Redesigning a Minibinder Against a Streptomyces Secreted Protein

The target is a secreted protein from Streptomyces, and the sequence used here may be only one domain of it. All the structures and outcomes below are computed, not measured in a lab.

Target sequence: MGEGGGTRRRPVRAGAVLAAAGLLAVALPYPAGAAGDCPGHRVRTLHFATGSVRVHQHGRYLCAVTVPHGRGTGRTVTVGVQARGGRPVVATRHTARRAGPVTVYAGRRWVRVWGAVDRGSAASGWFRR

The binder is a 63-residue minibinder, and the first baseline is this sequence: MRDYTLLFDNGRVRVFEARDNRAARRKARRIARELGLDPVDLFPSSEGADDYDGDYRLPWIEA

Modelled complex:
């Protein structure tokens, strides 16, 4: 009887990615927003009432971050990016100042990005760079 | 409980929790009905990449 349901065996989410910890310091105790920025140049910004999604391209990679407007707390923030045919890469944070960065290898494929802050949201639909 | 992401054809997005894929589909249908919007995709979004190994879309949502 008793089978430990898969409850919270992994408290660590994508936000605790060890690769980012290799930058150490990305795990800096303060909100080092700069450490959470996407590399490369901005290719698109999705605006919506509660925030924006910033989309950057670095080589053949596409990277996205969602940044809420204002200083609210207790907000749920999400960002996602997906190359067509591939796995979506998503980050969701429930009381955070941003979500992401999330990155996919895009190459020349169709991609989409999206983000949300509480009830506000935007999605790009599929587009090609 | 797992997070799911629901995308609509007008660019709207909802993130919500559900116990499993079946519950997420039920909740997604309810949200779509309440908003009067057409879903484009629904997928789990609470775990990192290590446990994902395939198509994240639920069949009833893919066109």
């Amino acid at each position: 009887m008793g089978e430990g349901g898969g409850t919270r065996r992994r408290p660590v989410r994508a936000g605790a990615v060890l690769a980012a910890a290799g930058l150490l310091a990305v795990a800096l105790p303060y909100p080092a927003g700069a450490a959470g920025d996407c590399p490369g140049h901005r290719v698109r910004t999705l605006h919506f009432a509660t925030g924006s999604v910033r989309v950057h391209q670095h080589g053949r990679y596409l990277c996205a971050v969602t940044v809420p407007h204002g200083r609210g707390t207790g907000r749920t923030v999400t960002v996602g990016v997906q190359a067509r045919g591939g796995r979506p890469v998503v980050a969701t944070r429930h009381t955070a100042r941003r979500a992401g960065p999330v990155t996919v290898y895009a190459g020349r494929r169709w991609v989409r990005v999206w983000g949300a802050v509480d009830r506000g949201s935007a999605a790009s639909g599929w587009f090609r760079r | 409980m797992r997070d799911y992401t629901l995308l609509f054809d007008n660019g709207r997005v909802r993130v919500f929790e559900a116990r499993d894929n079946r519950a997420a589909r039920r909740k997604a249908r309810r949200i779509a009905r309440e908003l009067g919007l057409d879903p484009v995709d629904l997928f789990p979004s609470s775990e990192g990449a290590d446990d994902y190994d395939g198509d994240y879309r639920l069949p009833w949502i893919e066109a």

The site on the target is mostly strand, with loops at its edges. Trp114 offers a broad aromatic surface, Val90 and Pro88 add greasy patches, and Arg87, Arg112 and Arg119 bring positive charge. In the starting model, the binder's Leu7, Val13 and Phe43 lie against the target's Trp114, its Asp41 forms a salt bridge with the target's Arg112, and its Gly11 pairs backbone to backbone with the target's Ala123.

1. Q: What happens with Leu42Met + Asp50Ile + Asp51Glu, one mutation on the binder's third strand and two in the loop after it? A: Predicted binding is weaker, and the baseline stays. None of the three original residues has a steady target contact, and the mutant's model settles on no reliable pose, so the contacts can't say which mutation matters.

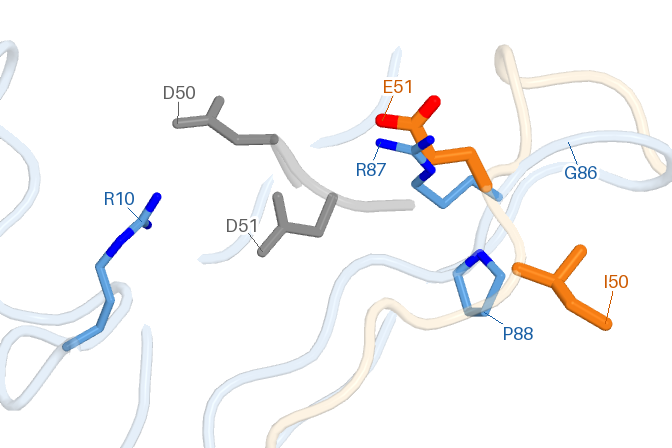
Close-up of Asp50Ile and Asp51Glu, laid onto the earlier pose, near the target's Arg10, Gly86, Arg87 and Pro88; old side chains are gray, new ones orange and target residues blue. Here and below, any dashes link polar atoms that lie close in one sampled model; the text follows the consensus of the predictions, so the two can differ.

2. Q: Does a longer, polar side chain help at loop position 49, in Ala49Gln? A: Predicted binding is about the same, so the baseline stays. Ala49 only grazes the target's Arg87, which may be why the swap matters little, though the mutant's pose is too uncertain to show what Gln49 does.

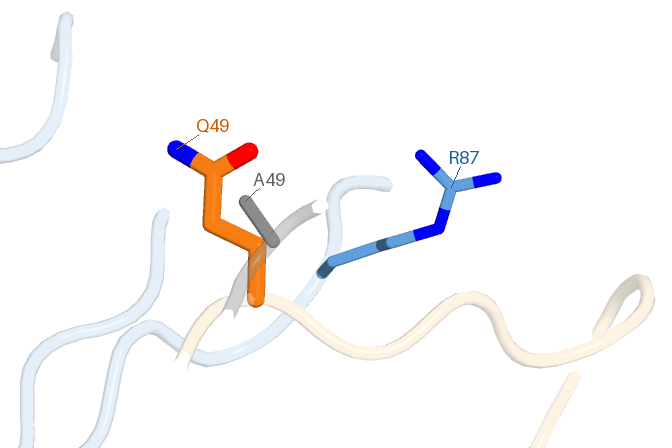
Close-up of Ala49Gln beside the target's Arg87.

3. Q: What do four mutations across the interface do together: Asp3Asn + Val15Arg + Phe43His + Tyr52Gln? A: Predicted binding is weaker, and the baseline is kept. Before the change, Val15 packs against the target's Thr78, Phe43 against its Pro88 and Trp114, and Tyr52 against its Arg87, while Asp3 lies near Thr92 and His94. The mutant has no dependable pose. Swapping greasy side chains for polar or charged ones probably costs packing, but the four can't be separated.

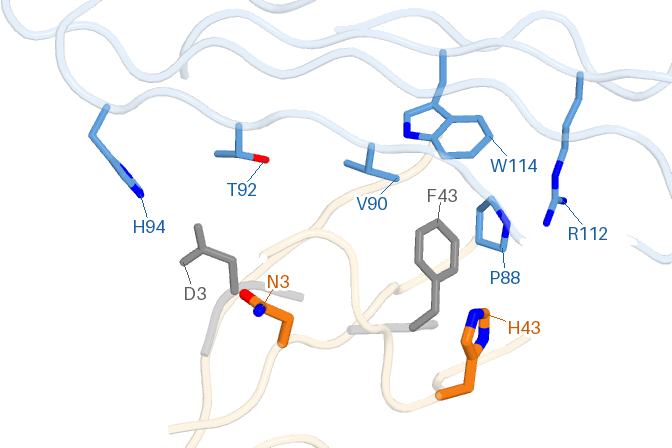
Close-up of Phe43His and Asp3Asn, laid onto the earlier pose, near the target's Pro88, Val90, Thr92, His94, Arg112 and Trp114.

4. Q: Can the binder's second strand take a large aromatic residue in place of its glycine, in Gly11Trp? A: Predicted binding is weaker, and the baseline doesn't change. Gly11 pairs with the target's Ala123 through backbone hydrogen bonding. The mutant's pose is unclear, but so bulky a side chain may well disturb that close pairing.

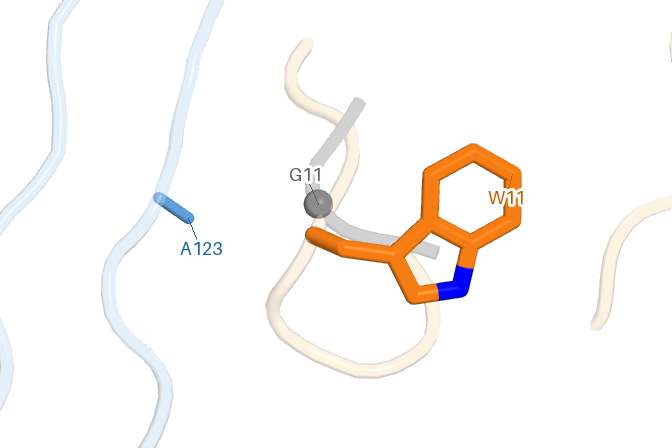
Close-up of Gly11Trp beside the target's Ala123.

5. Q: What if two greasy contacts are reshaped and a loop tyrosine loses its hydroxyl, in Val13Leu + Phe43Ile + Tyr56Phe? A: Predicted binding is far stronger, and this mutant becomes the new baseline. Leu13 keeps Val13's packing on the target's Trp114 and Ser121 and its backbone hydrogen bond to Ser121, while Ile43 still covers Pro88 and Trp114. Phe56 now packs on Pro88, where Tyr56 had no steady contact. Elsewhere, Asp3 packs on the target's Thr92 and Glu17 hydrogen-bonds to His94, though Ser45 loses Val90. The extra greasy contact may help, but no mutation was tested alone.

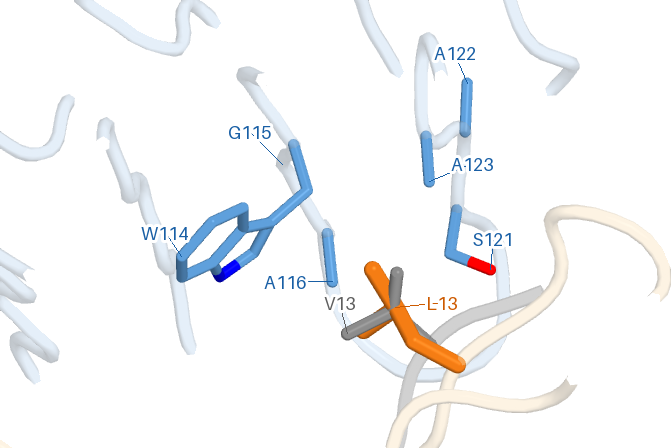
Close-up of Val13Leu near the target's Trp114, Gly115, Ala116, Ser121, Ala122 and Ala123.

6. Q: How does the new baseline respond to Leu7Phe + Val15Thr + Phe56Glu? A: Predicted binding is far weaker, so the baseline stays. Leu7 had packed on the target's Trp114, Val15 on its Thr78 and Phe56 on its Pro88, and the mutant shows no trustworthy replacement for any of these. A charged glutamate is a poor match for a proline surface, which may be part of the loss, but the mutations came as a set.

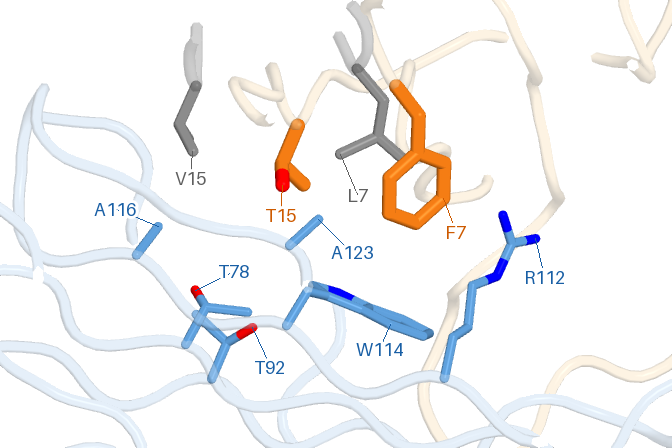
Close-up of Leu7Phe and Val15Thr near the target's Thr78, Thr92, Arg112, Trp114, Ala116 and Ala123.

7. Q: Is it useful to make the edge of the interface greasier, with Thr5Ile + Pro44Ile + Ser46Ala? A: Predicted binding is far weaker, and the baseline remains. Thr5 and Pro44 make only light contact with the target, but Ser46 hydrogen-bonds to Val90 through both its backbone and its side chain. Alanine has no hydroxyl to make the side-chain bond, a likely part of the cost, though the other two mutations could contribute.

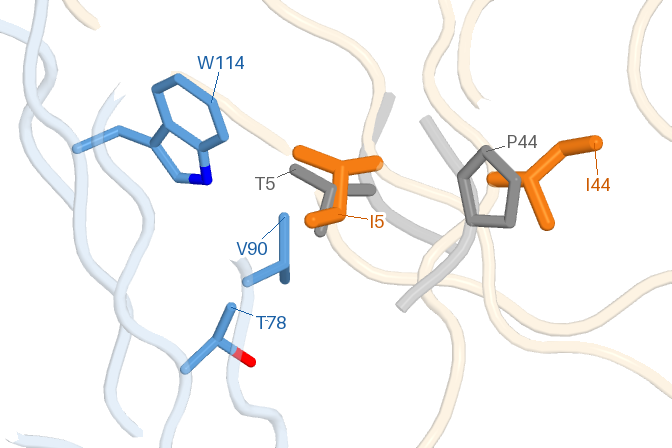
Close-up of Thr5Ile and Pro44Ile near the target's Thr78, Val90 and Trp114.

8. Q: What if position 46 keeps its hydroxyl but gains a methyl group, in Ser46Thr? A: Predicted binding is stronger, and this mutant is the new baseline. Thr46 keeps both kinds of hydrogen bond to the target's Val90. Nearby, Ser45 trades its side-chain bond to Val90's backbone for one to Thr92, and Arg14 moves away from the target's Arg119, easing a clash of like charges but giving up some packing. Which of these shifts matters most is unclear.

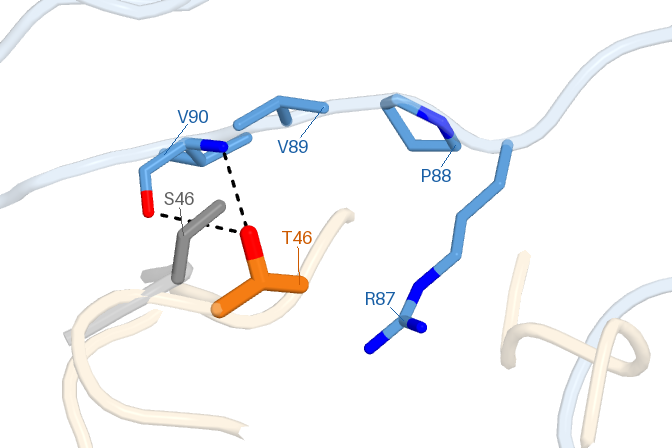
Close-up of Ser46Thr, with the old binder laid onto the new pose, near the target's Arg87, Pro88, Val89 and Val90.

9. Q: What follows from Glu17Lys + Asp50Ser + Pro59Ala, which reverses a charge on strand two and alters two loop positions? A: Predicted binding is far weaker, and the baseline holds. The contacts don't readily explain the size of the drop: Lys17 still hydrogen-bonds to the target's His94, Ser50 newly packs on Pro88, and Asp51 gains a salt bridge with Arg87. The pose does shift, however, and Thr46 loses its side-chain bond to Val90's backbone.

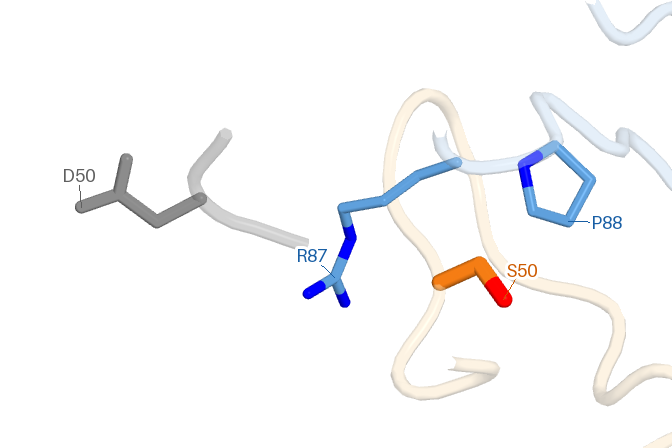
Close-up of Asp50Ser, with the old binder laid onto the new pose, near the target's Arg87 and Pro88.

10. Q: Does removing a positive charge from the binder's helix matter, in Arg22Leu? A: Predicted binding is about the same, so the baseline is unchanged. Neither Arg22 nor Leu22 has a steady contact with the target, which fits the flat result.

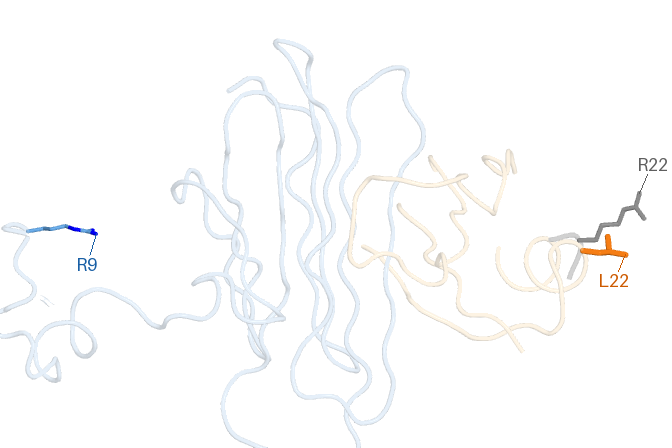
Close-up of Arg22Leu, with the target's Arg9 the nearest residue drawn.

11. Q: What comes of Gly11Met + Ile43Ala + Gly54Arg + Trp60Pro, which touches two interface positions and two without steady contacts? A: Predicted binding is far weaker, and the baseline stays in place. Met11 packs on the target's Ala123, Ser124 and Gly125, but the backbone pairing with Ala123 is gone. Ala43 still meets Pro88 yet no longer reaches Trp114, plausibly because it is smaller. The mutations at 54 and 60 make no steady contact, though they can't be ruled out as contributors.

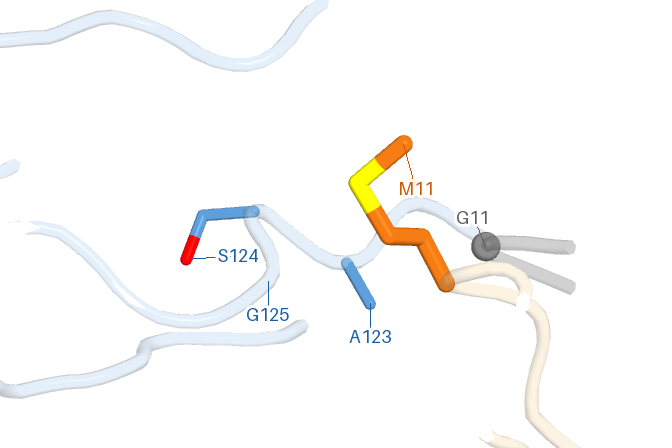
Close-up of Gly11Met near the target's Ala123, Ser124 and Gly125.

12. Q: How do Asp3Phe + Leu13Ile + Ser45Glu fare as a set? A: Predicted binding is far weaker, and the baseline is retained. Ile13 actually gains contacts, reaching the target's Gly115 and Ala116 as well as Trp114 and Ser121. But Phe3 loses Asp3's hydrogen bond and packing with His94, and Glu45 only grazes Thr92, where Ser45 had hydrogen-bonded. Those lost polar contacts may outweigh the gains at 13.

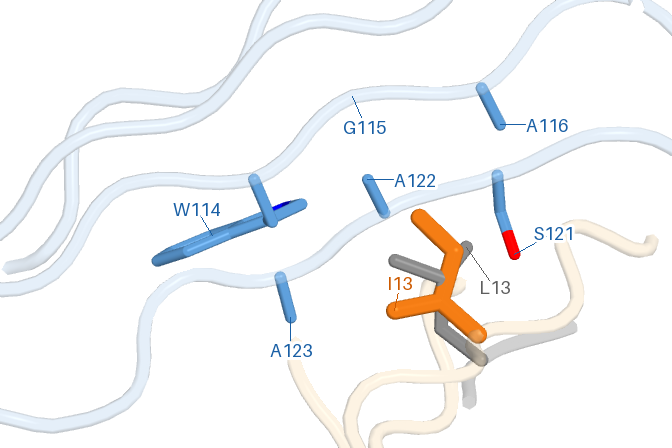
Close-up of Leu13Ile near the target's Trp114, Gly115, Ala116, Ser121, Ala122 and Ala123.

13. Q: What does Asp50Ile do alone, replacing a charged loop residue with a greasy one? A: Predicted binding is stronger, and this mutant becomes the baseline. Asp50 had no steady contact, while Ile50 packs on the target's Thr103. The pose shifts, and the neighbors Ala49 and Asp51 now pair backbone to backbone with Thr103. A greasy side chain probably suits this spot better than a charge with no partner.

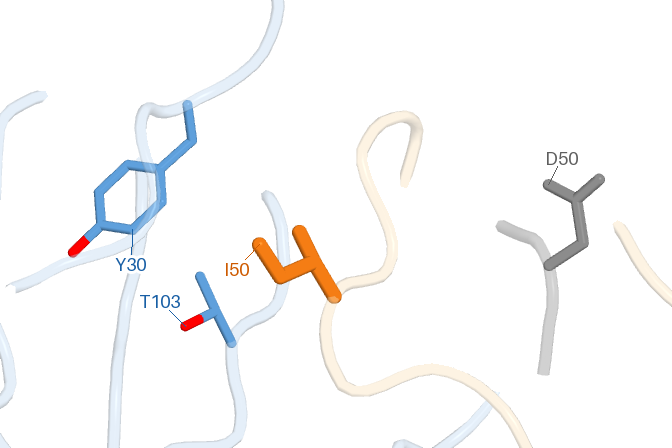
Close-up of Asp50Ile, with the old binder laid onto the new pose, near the target's Tyr30 and Thr103.

14. Q: Does the loop tyrosine at 52 need its hydroxyl, as tested by Tyr52Phe? A: Predicted binding is weaker, and the baseline stands. Tyr52 packs on the target's Tyr30, whereas Phe52 makes only slight contact with Tyr61 and Tyr105. Glu17 picks up a hydrogen bond to His94, but that doesn't appear to make up for the lost packing.

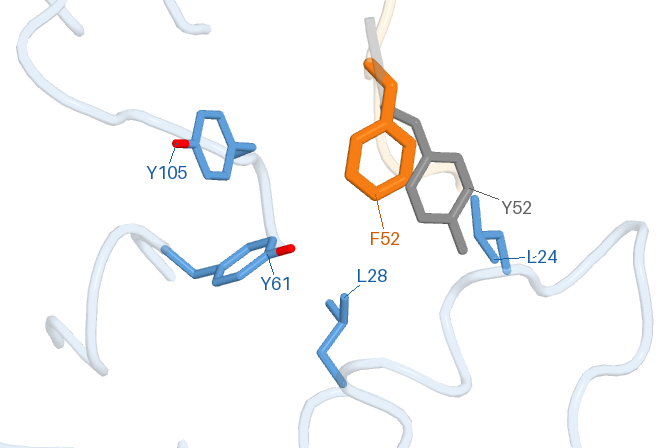
Close-up of Tyr52Phe, with the old binder laid onto the new pose, near the target's Leu24, Leu28, Tyr61 and Tyr105.

15. Q: What is the effect of Leu13Val + Val40Thr + Ile43Leu + Asp51Glu, three strand mutations and one in the loop? A: Predicted binding is stronger, and the mutant is the new baseline. Val13 adds packing on the target's Ala116 and a backbone hydrogen bond to Ser121, and Leu43 reaches Val90 as well as Pro88 and Trp114. Glu51 keeps the backbone pairing with Thr103 and Tyr105 and adds a salt bridge with Arg87. Thr40 loses only a faint touch on Arg112. Opposite charges meeting at Arg87 likely help, but credit can't be divided among the four.

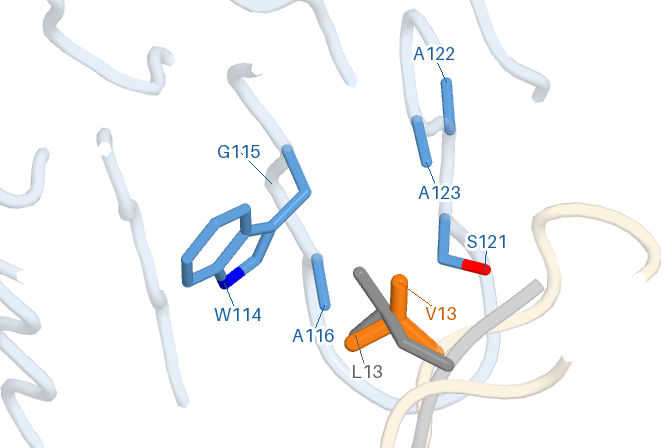
Close-up of Leu13Val, with the old binder laid onto the new pose, near the target's Trp114, Gly115, Ala116, Ser121, Ala122 and Ala123.

16. Q: Is the negative charge at position 51 important, as tested by Glu51Leu? A: Predicted binding is far weaker, and the baseline is kept. Glu51 had a salt bridge with the target's Arg87 and backbone pairing with Thr103 and Tyr105. Leu51 merely brushes Val89, and Ala49 and Ile50 also lose Thr103. An uncharged side chain can't form the salt bridge, and the whole loop seems to let go with it.

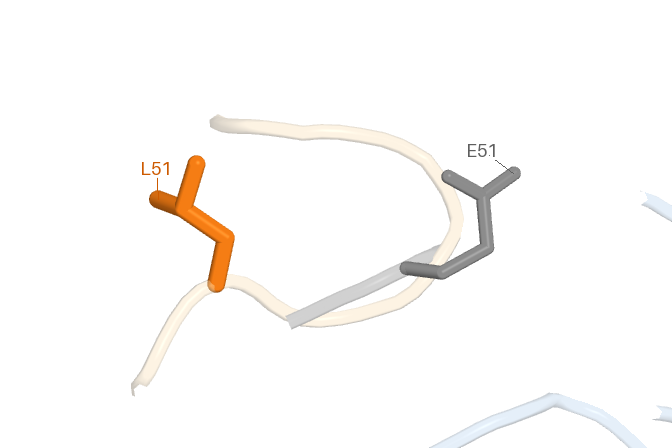
Close-up of Glu51Leu, with the old binder laid onto the new pose and no target residue close enough to be drawn.

The final design is the baseline from mutant 15. It differs from the start by Val40Thr + Phe43Leu + Ser46Thr + Asp50Ile + Asp51Glu + Tyr56Phe, and its predicted binding is far stronger than the start's.

Final sequence: MRDYTLLFDNGRVRVFEARDNRAARRKARRIARELGLDPTDLLPSTEGAIEYDGDFRLPWIEA

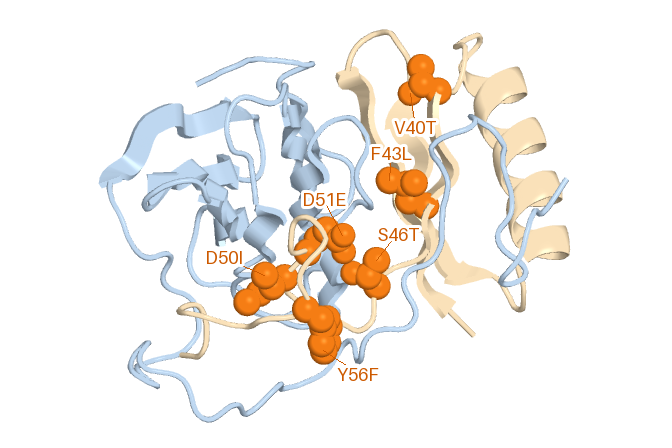
The whole final complex, with the target pale blue, the binder pale orange and the side chains that differ from the start shown as orange spheres.

What this target wants from a binder

The predictions favor a greasy center facing the target's Trp114. Binder positions 7, 13 and 43 supply it: leucine at 7, a branched or aliphatic residue at 13, and a mid-sized aliphatic at 43, where histidine and alanine appear only in weaker mutants. Valine at 15 covers Thr78, and its polar replacements also appear only in weaker sets.

Around that center, polar groups need partners. Asp3 meets His94, Asp41 meets Arg112, and Ser45 bonds to Thr92. At 46 a hydroxyl looks valuable, with threonine predicted to beat serine in a direct test.

The loop at 49 to 52 carries much of the rest. Isoleucine at 50 helps when tested alone on a later baseline, although it also sat in the weaker first mutant. An acid at 51 suits Arg87, and leucine there is costly. Tyrosine at 52 is favored over phenylalanine.

What to avoid is a bulky side chain at Gly11, where tryptophan alone weakens predicted binding, and the loss of charge at 51. Positions 22 and 49 look tolerant of the single changes tried. Where mutations were tested only in groups, as at 3, 7, 15 and 45, these preferences remain tentative.